Interviewer: The target is the ribosomal processing cysteine protease Prp from Dethiosulfovibrio.

Target sequence: MTKVVISRRNGLIYALSVEGHSGYAPSGEDIVCAAVTTLVQALHIGLSDVLGNPVDSCVDQENTKIALEWHGISPEVQAIAATICESFRALAETYPENVQLVEVQEDAS

Starting minibinder: SEERKERIKRAVERLFRLIYAFLRASRDELGEEAYEELMSSLESIVEEFYEAAESEDGDDLAEKAAKYILALVVFVVLIVRVAARRQQ

A model of the two together, with the target as the first chain:
């Protein structure tokens, strides 16, 4: 099961993490894992390389986890982040046994 | 400006290559008809991006590239949903 966490603060998406393997198929044949990887890379490329909005990334290989965090609030940054979020939602709806989406609000504290 | 434009173009090209590889790896799950239709659609998106990058209007390539990133993200989801429909 791949767990995708989307973090919001004040209605703005500022972080995404993915953790774990999908378990859909063996490594190299897992279309669900490939889709997750593609979406993470598209987010990083879109924010960092295309929009020039720095992205803090952290890879934890022991837990098969990658985490991305950014601070940009522009409409373009939020459009990319929101589209990625909706894409992960669609993936979780399509493969509910392999992908879980969790959305958290970070501004309650 | 020209250096930033080339960097953005190369970044989008990296995403193109990733999605092409994903689509090719998904061929068996999609079936030949859907695969050919999706490949053709991807090639059209790629062509439109390169035409936009060459137009040299006064606009920021970053904004145009962001729109193509969004289209490509939606396209990834489309590939997944078509593949899932055929496997069910």

Designer: All structures and binding effects here are computed, not measured, and may be mistaken.

Interviewer: What does Val80→Gln do in the binder's third helix?

Designer: It is predicted to destabilize the complex severely. Valine rests against the target's Leu91 and Tyr95, whereas glutamine keeps Leu91, picks up Ala35 and loses Tyr95. A polar amide probably suits this largely nonpolar patch poorly. The starting design remains the baseline.

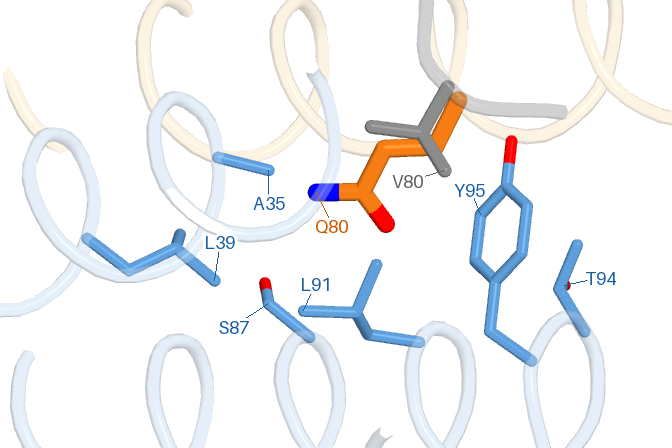
Val80→Gln, with the old side chain in gray, the new one in orange and target residues, including Ala35, Leu91 and Tyr95, in blue. The close-ups each come from a single predicted structure, whose polar contacts are dashed; only those that persist from model to model count as bonds in the text.

Interviewer: And Arg7→Tyr + Ala11→Tyr + Leu15→Met + Phe22→Val, in the first helix?

Designer: That variant underperforms badly in silico and is dropped. The original residues span the target from Asp49 past Ala42 to Ile31, Ala34 and Ala35. None of the replacements can be placed reliably, so there are no new contacts to interpret, and no single mutation can be blamed.

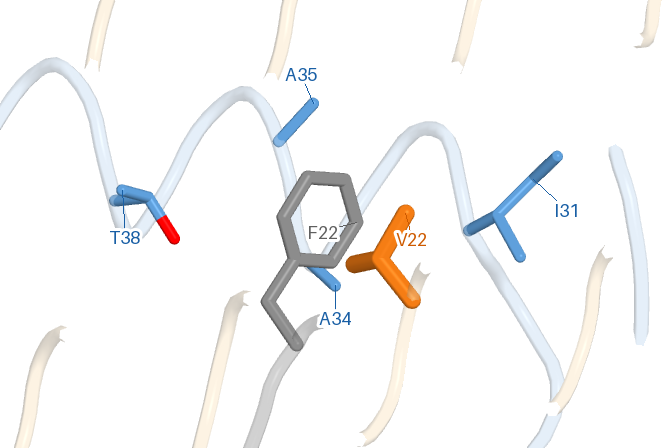
Phe22→Val, with the target's Ile31, Ala34, Ala35 and Thr38.

Interviewer: What about Ala11→Gly alone?

Designer: It is predicted to stabilize the complex and becomes the baseline. Alanine's methyl group sits against the target's Asp49, while glycine only grazes Asp49 and Ile45. Glycine usually weakens a helix, but removing the methyl may ease a tight fit beside the charged aspartate.

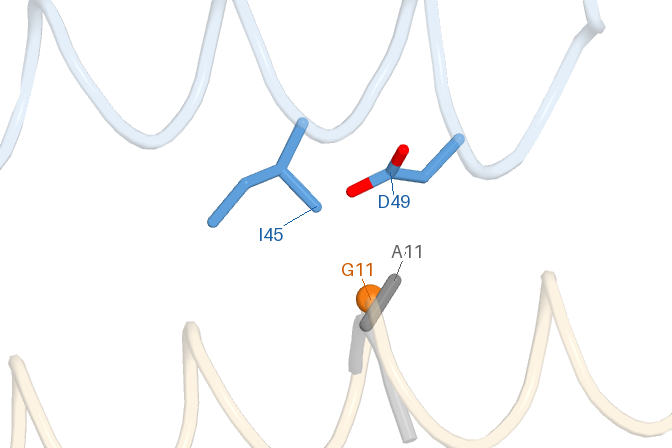
Ala11→Gly, with the target's Ile45 and Asp49.

Interviewer: How does Val80→Arg fare?

Designer: It falls far below the baseline in silico, so valine stays. Arginine keeps the target's Leu91 and Tyr95, reaches Ile31 and even hydrogen-bonds to Tyr95. However, it loses Thr94, and the binder's Ser26 comes away from the target's Ile31. Together with the glutamine result, this suggests that long, polar side chains fit poorly here.

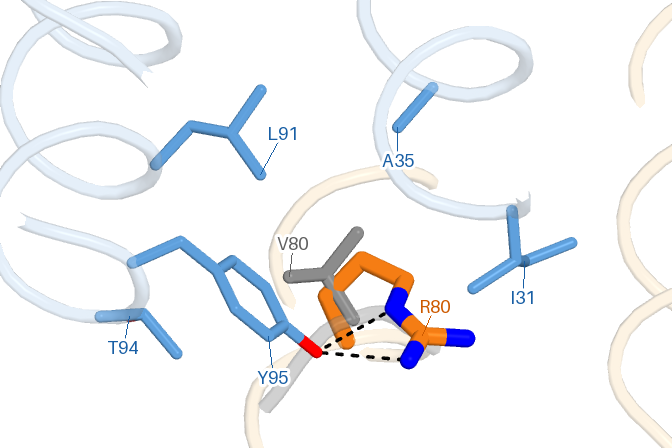
Val80→Arg, with the target's Ile31, Leu91, Thr94 and Tyr95.

Interviewer: What happens with Leu70→Met, also in the third helix?

Designer: The variant outperforms the baseline in silico and replaces it. Methionine retains leucine's contacts with the target's Ile80 and Thr83 and adds Ala79, plausibly covering more nonpolar surface. The first helix adjusts too: the binder's Val12 takes over from Ile8 against the target's Val50, so the gain may not be entirely local.

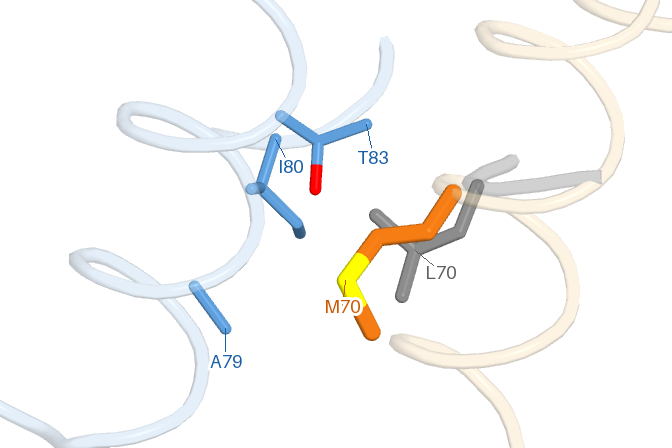
Leu70→Met, with the target's Ala79, Ile80 and Thr83.

Interviewer: And Arg81→Ser?

Designer: Predicted stability is essentially unchanged, so arginine stays. It only brushes the target's Ala90, and serine makes no consistent contact. There seems to be little to lose at this edge.

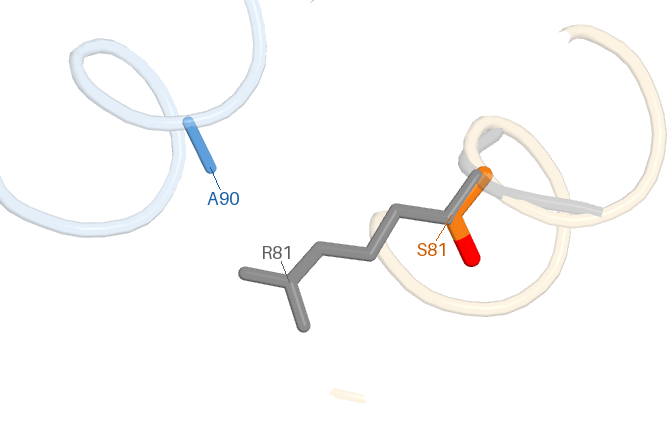
Arg81→Ser, with the target's Ala90.

Interviewer: What does Ala65→Gly do?

Designer: It ties with the baseline in silico and is not kept. Both residues only skim the target's Val50. Nearby, the binder's Arg7 gains contact with the target's Asp49 while Arg14 loses some, an exchange with no apparent net benefit.

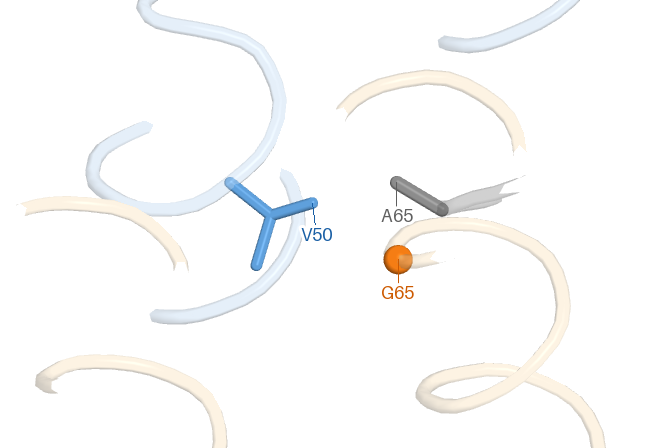
Ala65→Gly, with the target's Val50.

Interviewer: How about Ala62→Lys?

Designer: The prediction hardly moves, and alanine remains. Lysine reaches the target's Leu51, where alanine had no regular partner. But the binder's Ile69 loses that same leucine, and its Ala66 loses the target's Ile80, so the changes may cancel.

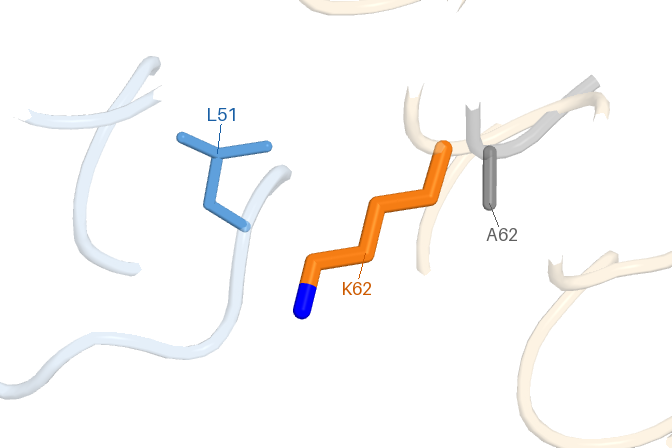
Ala62→Lys, with the target's Leu51.

Interviewer: Back in the first helix, what about Phe22→His?

Designer: It performs on a par with the baseline in silico and is set aside. Histidine keeps phenylalanine's contacts with the target's Ile31, Ala34 and Ala35, gives up Thr38 and hydrogen-bonds to the Ile31 backbone. That bond may offset the smaller, more polar ring. Meanwhile, the salt bridge to the target's Asp49 passes from the binder's Arg14 to Arg7.

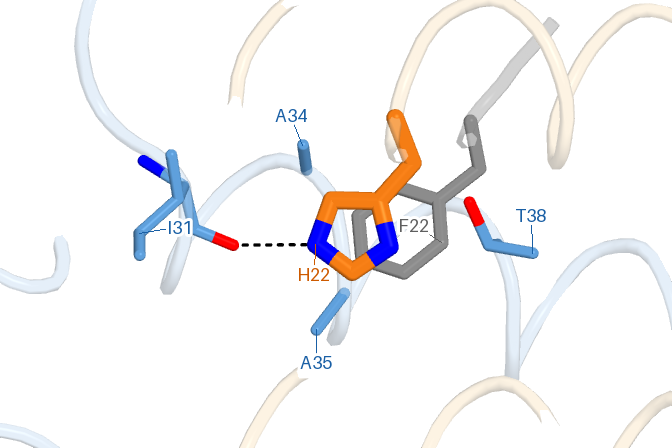
Phe22→His, with the target's Ile31, Ala34, Ala35 and Thr38.

Interviewer: And Ile19→Tyr?

Designer: This mutation is predicted to destabilize the complex, so isoleucine stays. Tyrosine lies against the target's Thr38 and Ala42, where isoleucine just grazed Thr38. Yet contacts with the target's Asp49, Leu51 and Tyr95 are lost at the ends of the interface. The bulky ring may shift how the whole binder sits.

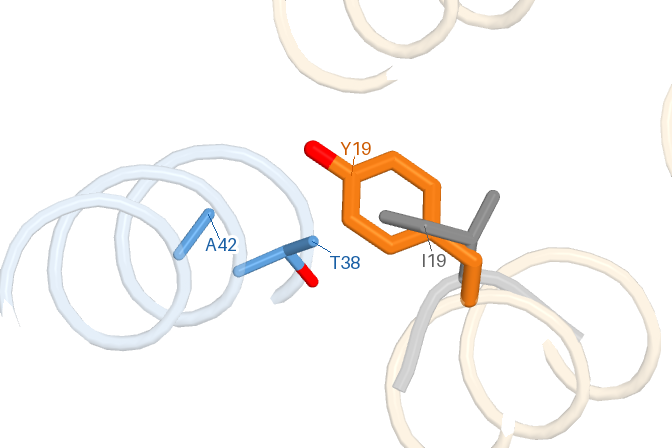
Ile19→Tyr, with the target's Thr38 and Ala42.

Interviewer: What comes of Arg7→Asn + Ala65→Phe + Ala66→Trp + Val73→Trp?

Designer: A large destabilization is predicted, and the baseline stands. Phenylalanine finds the target's Leu51 and Glu76, and asparagine stays marginal near Asp49. Neither tryptophan engages the target, although Ala66 had met its Glu76 and Ile80, and Val73 its Thr83 and Ile84. The rings may be too big for this close-fitting face, though no mutation is isolated.

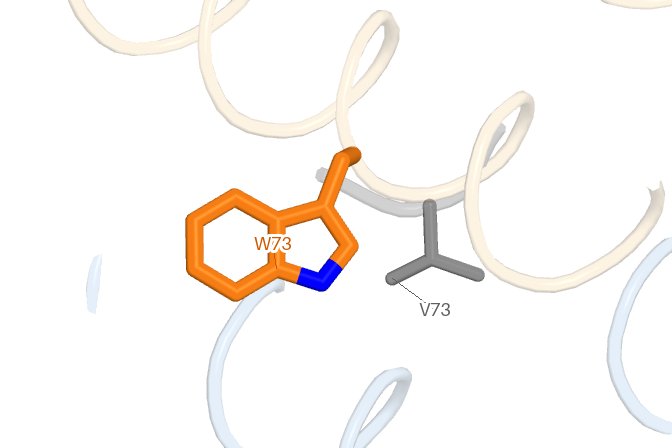
Val73→Trp, with the old binder laid onto the new pose and no target residue close enough to be drawn.

Interviewer: What about Arg7→Lys?

Designer: It is about neutral in silico, so arginine is retained. In this baseline, Arg7 only skirts the target's Asp49 and the residues just after it. Lysine is similarly loose near Ser48 and Asp49, and it preserves the positive charge.

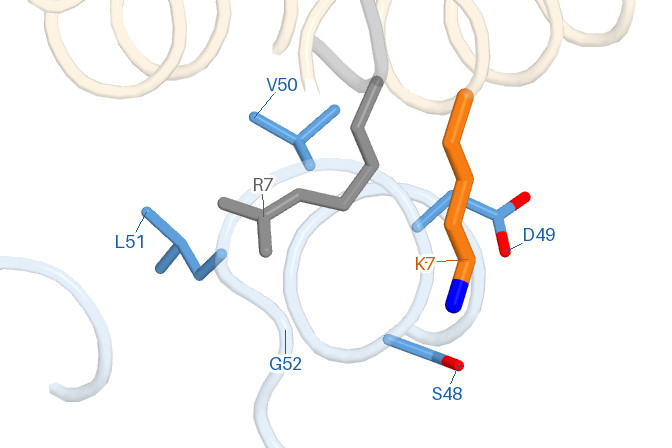
Arg7→Lys, with the target's stretch from Ser48 to Gly52.

Interviewer: And Arg14→His?

Designer: No real change in stability is predicted, and it is not adopted. Histidine keeps the contact with the target's Ile45 but loses the salt bridge to Asp49. The binder's Arg7 now hydrogen-bonds to that aspartate's backbone, which may compensate.

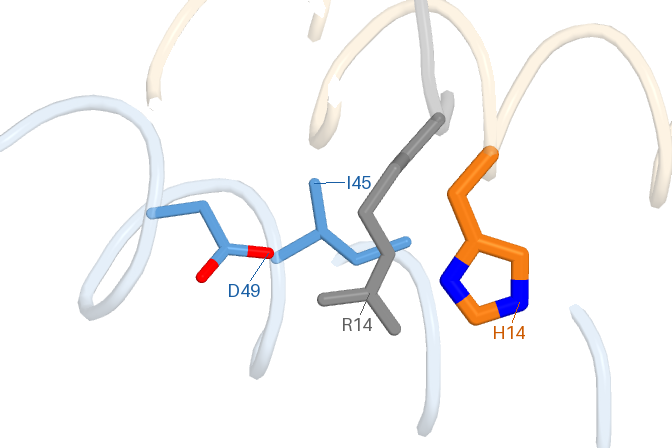
Arg14→His, with the target's Ile45 and Asp49.

Interviewer: How does Phe22→Leu + Ala25→Leu + Ser26→Ala + Val73→Ala do?

Designer: It outperforms in silico, and all four mutations enter the baseline. Leu22 keeps the target's Ile31 and Ala34 but releases Ala35 and Thr38. Leu25 reaches the target's Glu29 and Ile31, which alanine did not, while Ala26 grazes Ile31 as serine did. In the third helix, Ala73 sits more lightly than valine by the target's Thr83 and Ile84. The binder's Arg7 also forms a salt bridge with the target's Asp49. Less central bulk and more cover around Ile31 may improve the fit, but the credit belongs to the set.

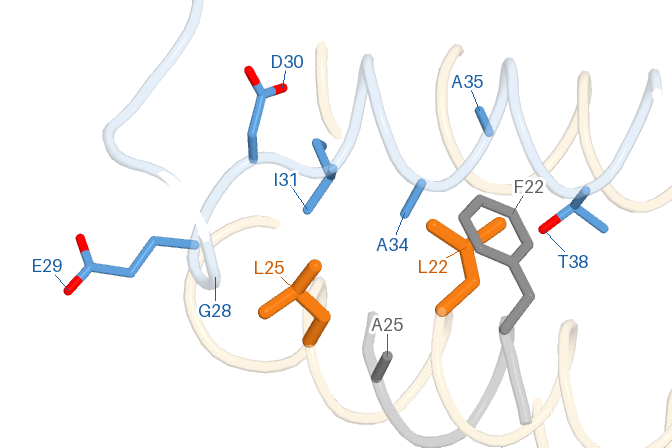
Phe22→Leu + Ala25→Leu, with target residues including Glu29, Ile31 and Ala34.

Interviewer: What does Met70→Ile do from there?

Designer: It matches the baseline in silico, and methionine stays. Both contact the target's Ala79, Ile80 and Thr83. Covering that patch seems to matter more than whether the chain is straight or branched.

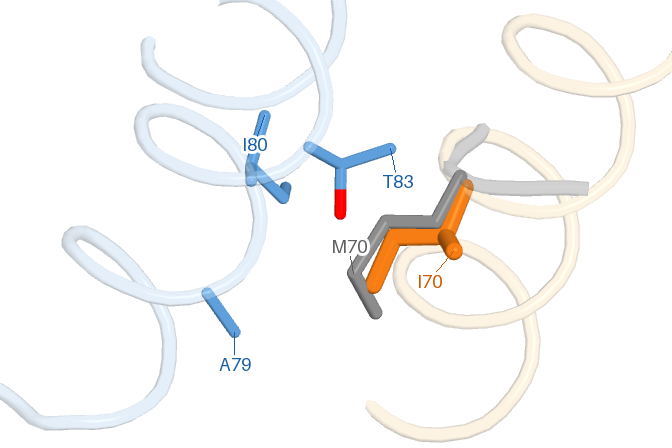
Met70→Ile, with the target's Ala79, Ile80 and Thr83.

Interviewer: And Arg14→Gln?

Designer: The complex is predicted to be about as stable, so the baseline holds. By now Arg14 simply leans on the target's Ile45, and glutamine does the same without a charge.

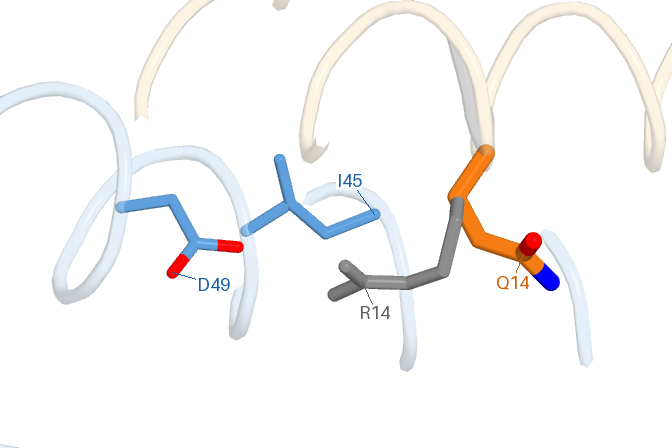
Arg14→Gln, with the target's Ile45 and Asp49.

Interviewer: What about Arg14→Leu?

Designer: Again the computed effect is negligible, and arginine stays. Leucine also meets the target's Ile45. Charged, polar and nonpolar side chains all seem able to supply the carbon surface for that contact.

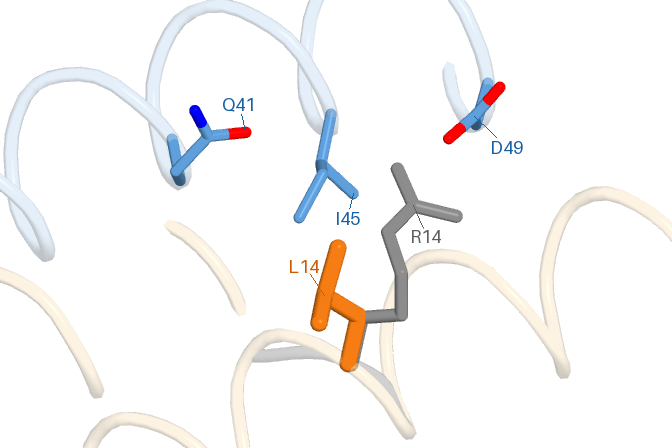
Arg14→Leu, with the target's Gln41, Ile45 and Asp49.

Interviewer: What happens with Leu15→Phe + Ala66→Gly + Ile69→Leu + Ala83→Gly?

Designer: The variant underperforms in silico and is discarded. Phe15 adds the target's Thr38 to Ala42, and Leu69 trades the target's Val50 for Ile45. The glycines shed light contacts with the target, including Ile80 and Tyr95, and the binder's Arg7 loses its salt bridge to Asp49. Crowding, lost contacts or a more flexible third helix could each contribute.

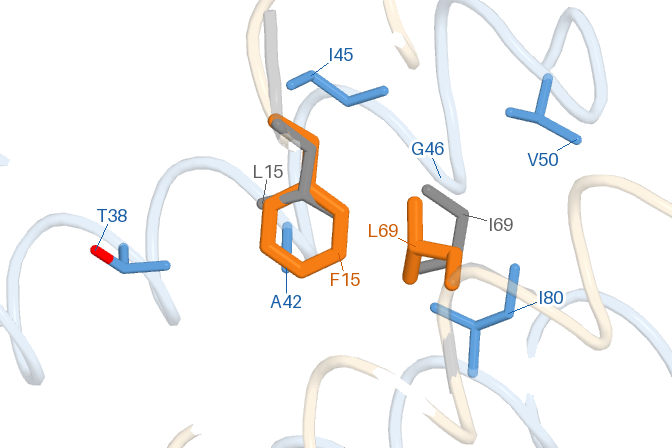
Ile69→Leu + Leu15→Phe, with target residues including Thr38, Ala42, Ile45 and Val50.

Interviewer: And Leu18→Ala + Val46→Ala + Val74→Arg + Arg81→Gln?

Designer: Together they leave predicted stability much the same, and none is kept. Ala18 loosens leucine's contact with the target's Gln41, while Arg74 settles more firmly than valine against Thr83. Gln81 meets the target's Thr94 as arginine did, and position 46, in the second helix, stays off the interface. Small gains and losses may balance.

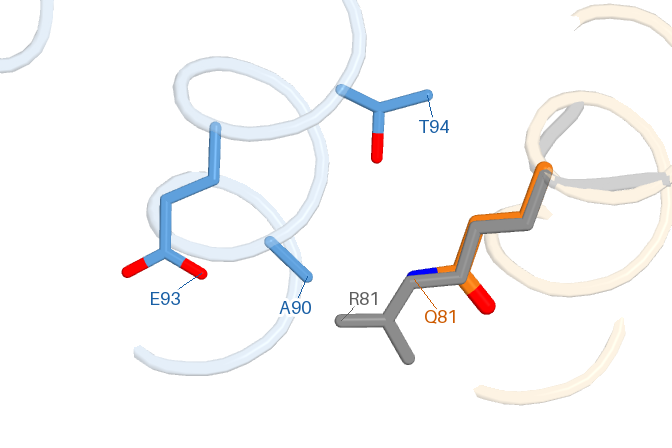
Arg81→Gln, with the target's Ala90, Glu93 and Thr94.

Interviewer: Which design comes out best overall?

Designer: The one carrying Ala11→Gly + Phe22→Leu + Ala25→Leu + Ser26→Ala + Leu70→Met + Val73→Ala. It far outperforms the starting design in silico, and its interface is predicted with confidence.

Final sequence: SEERKERIKRGVERLFRLIYALLRLARDELGEEAYEELMSSLESIVEEFYEAAESEDGDDLAEKAAKYIMALAVFVVLIVRVAARRQQ

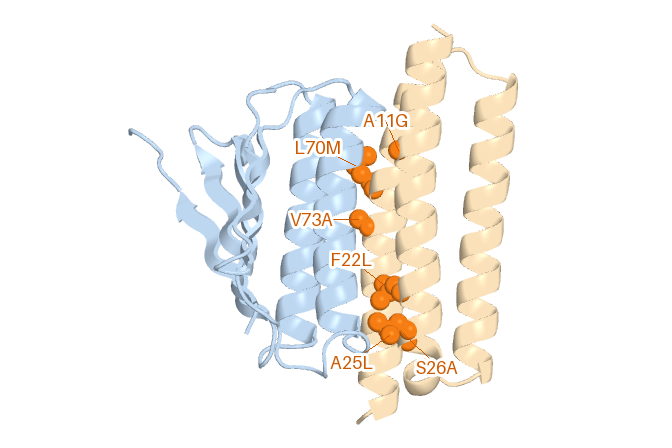
The final complex, with the target in pale blue, the binder in pale orange and side chains that differ from the start as orange spheres.

Interviewer: So what does this target want from a binder?

Designer: The predictions favor a close, mostly nonpolar fit from the first and third helices. In the first, the binder's Ile8 and Leu15 meet the target's Val50 and Ala42, and leucines at 22 and 25 gather around its Ile31. Glycine is favored over alanine at position 11. Polar contacts sit at the ends: the binder's Arg7 with the target's Ser48 and Asp49, and the binder's Glu29 with the target's Tyr24.

In the third helix, the binder's Ile69 covers the target's Ala42, Gly46 and Val50, and position 70 takes methionine or isoleucine against Ala79, Ile80 and Thr83. The binder's Val76, Val77 and Val80 continue the nonpolar strip to the target's Tyr95. Positions 14, 62 and 81 appear tolerant.

The predictions argue against long, polar side chains at binder position 80 and tyrosine at 19. Less certainly, since those mutations came in groups, they favor a small residue at 73 and disfavor tryptophan there or at 66. An added contact or hydrogen bond seems to help only when the rest of the interface stays seated.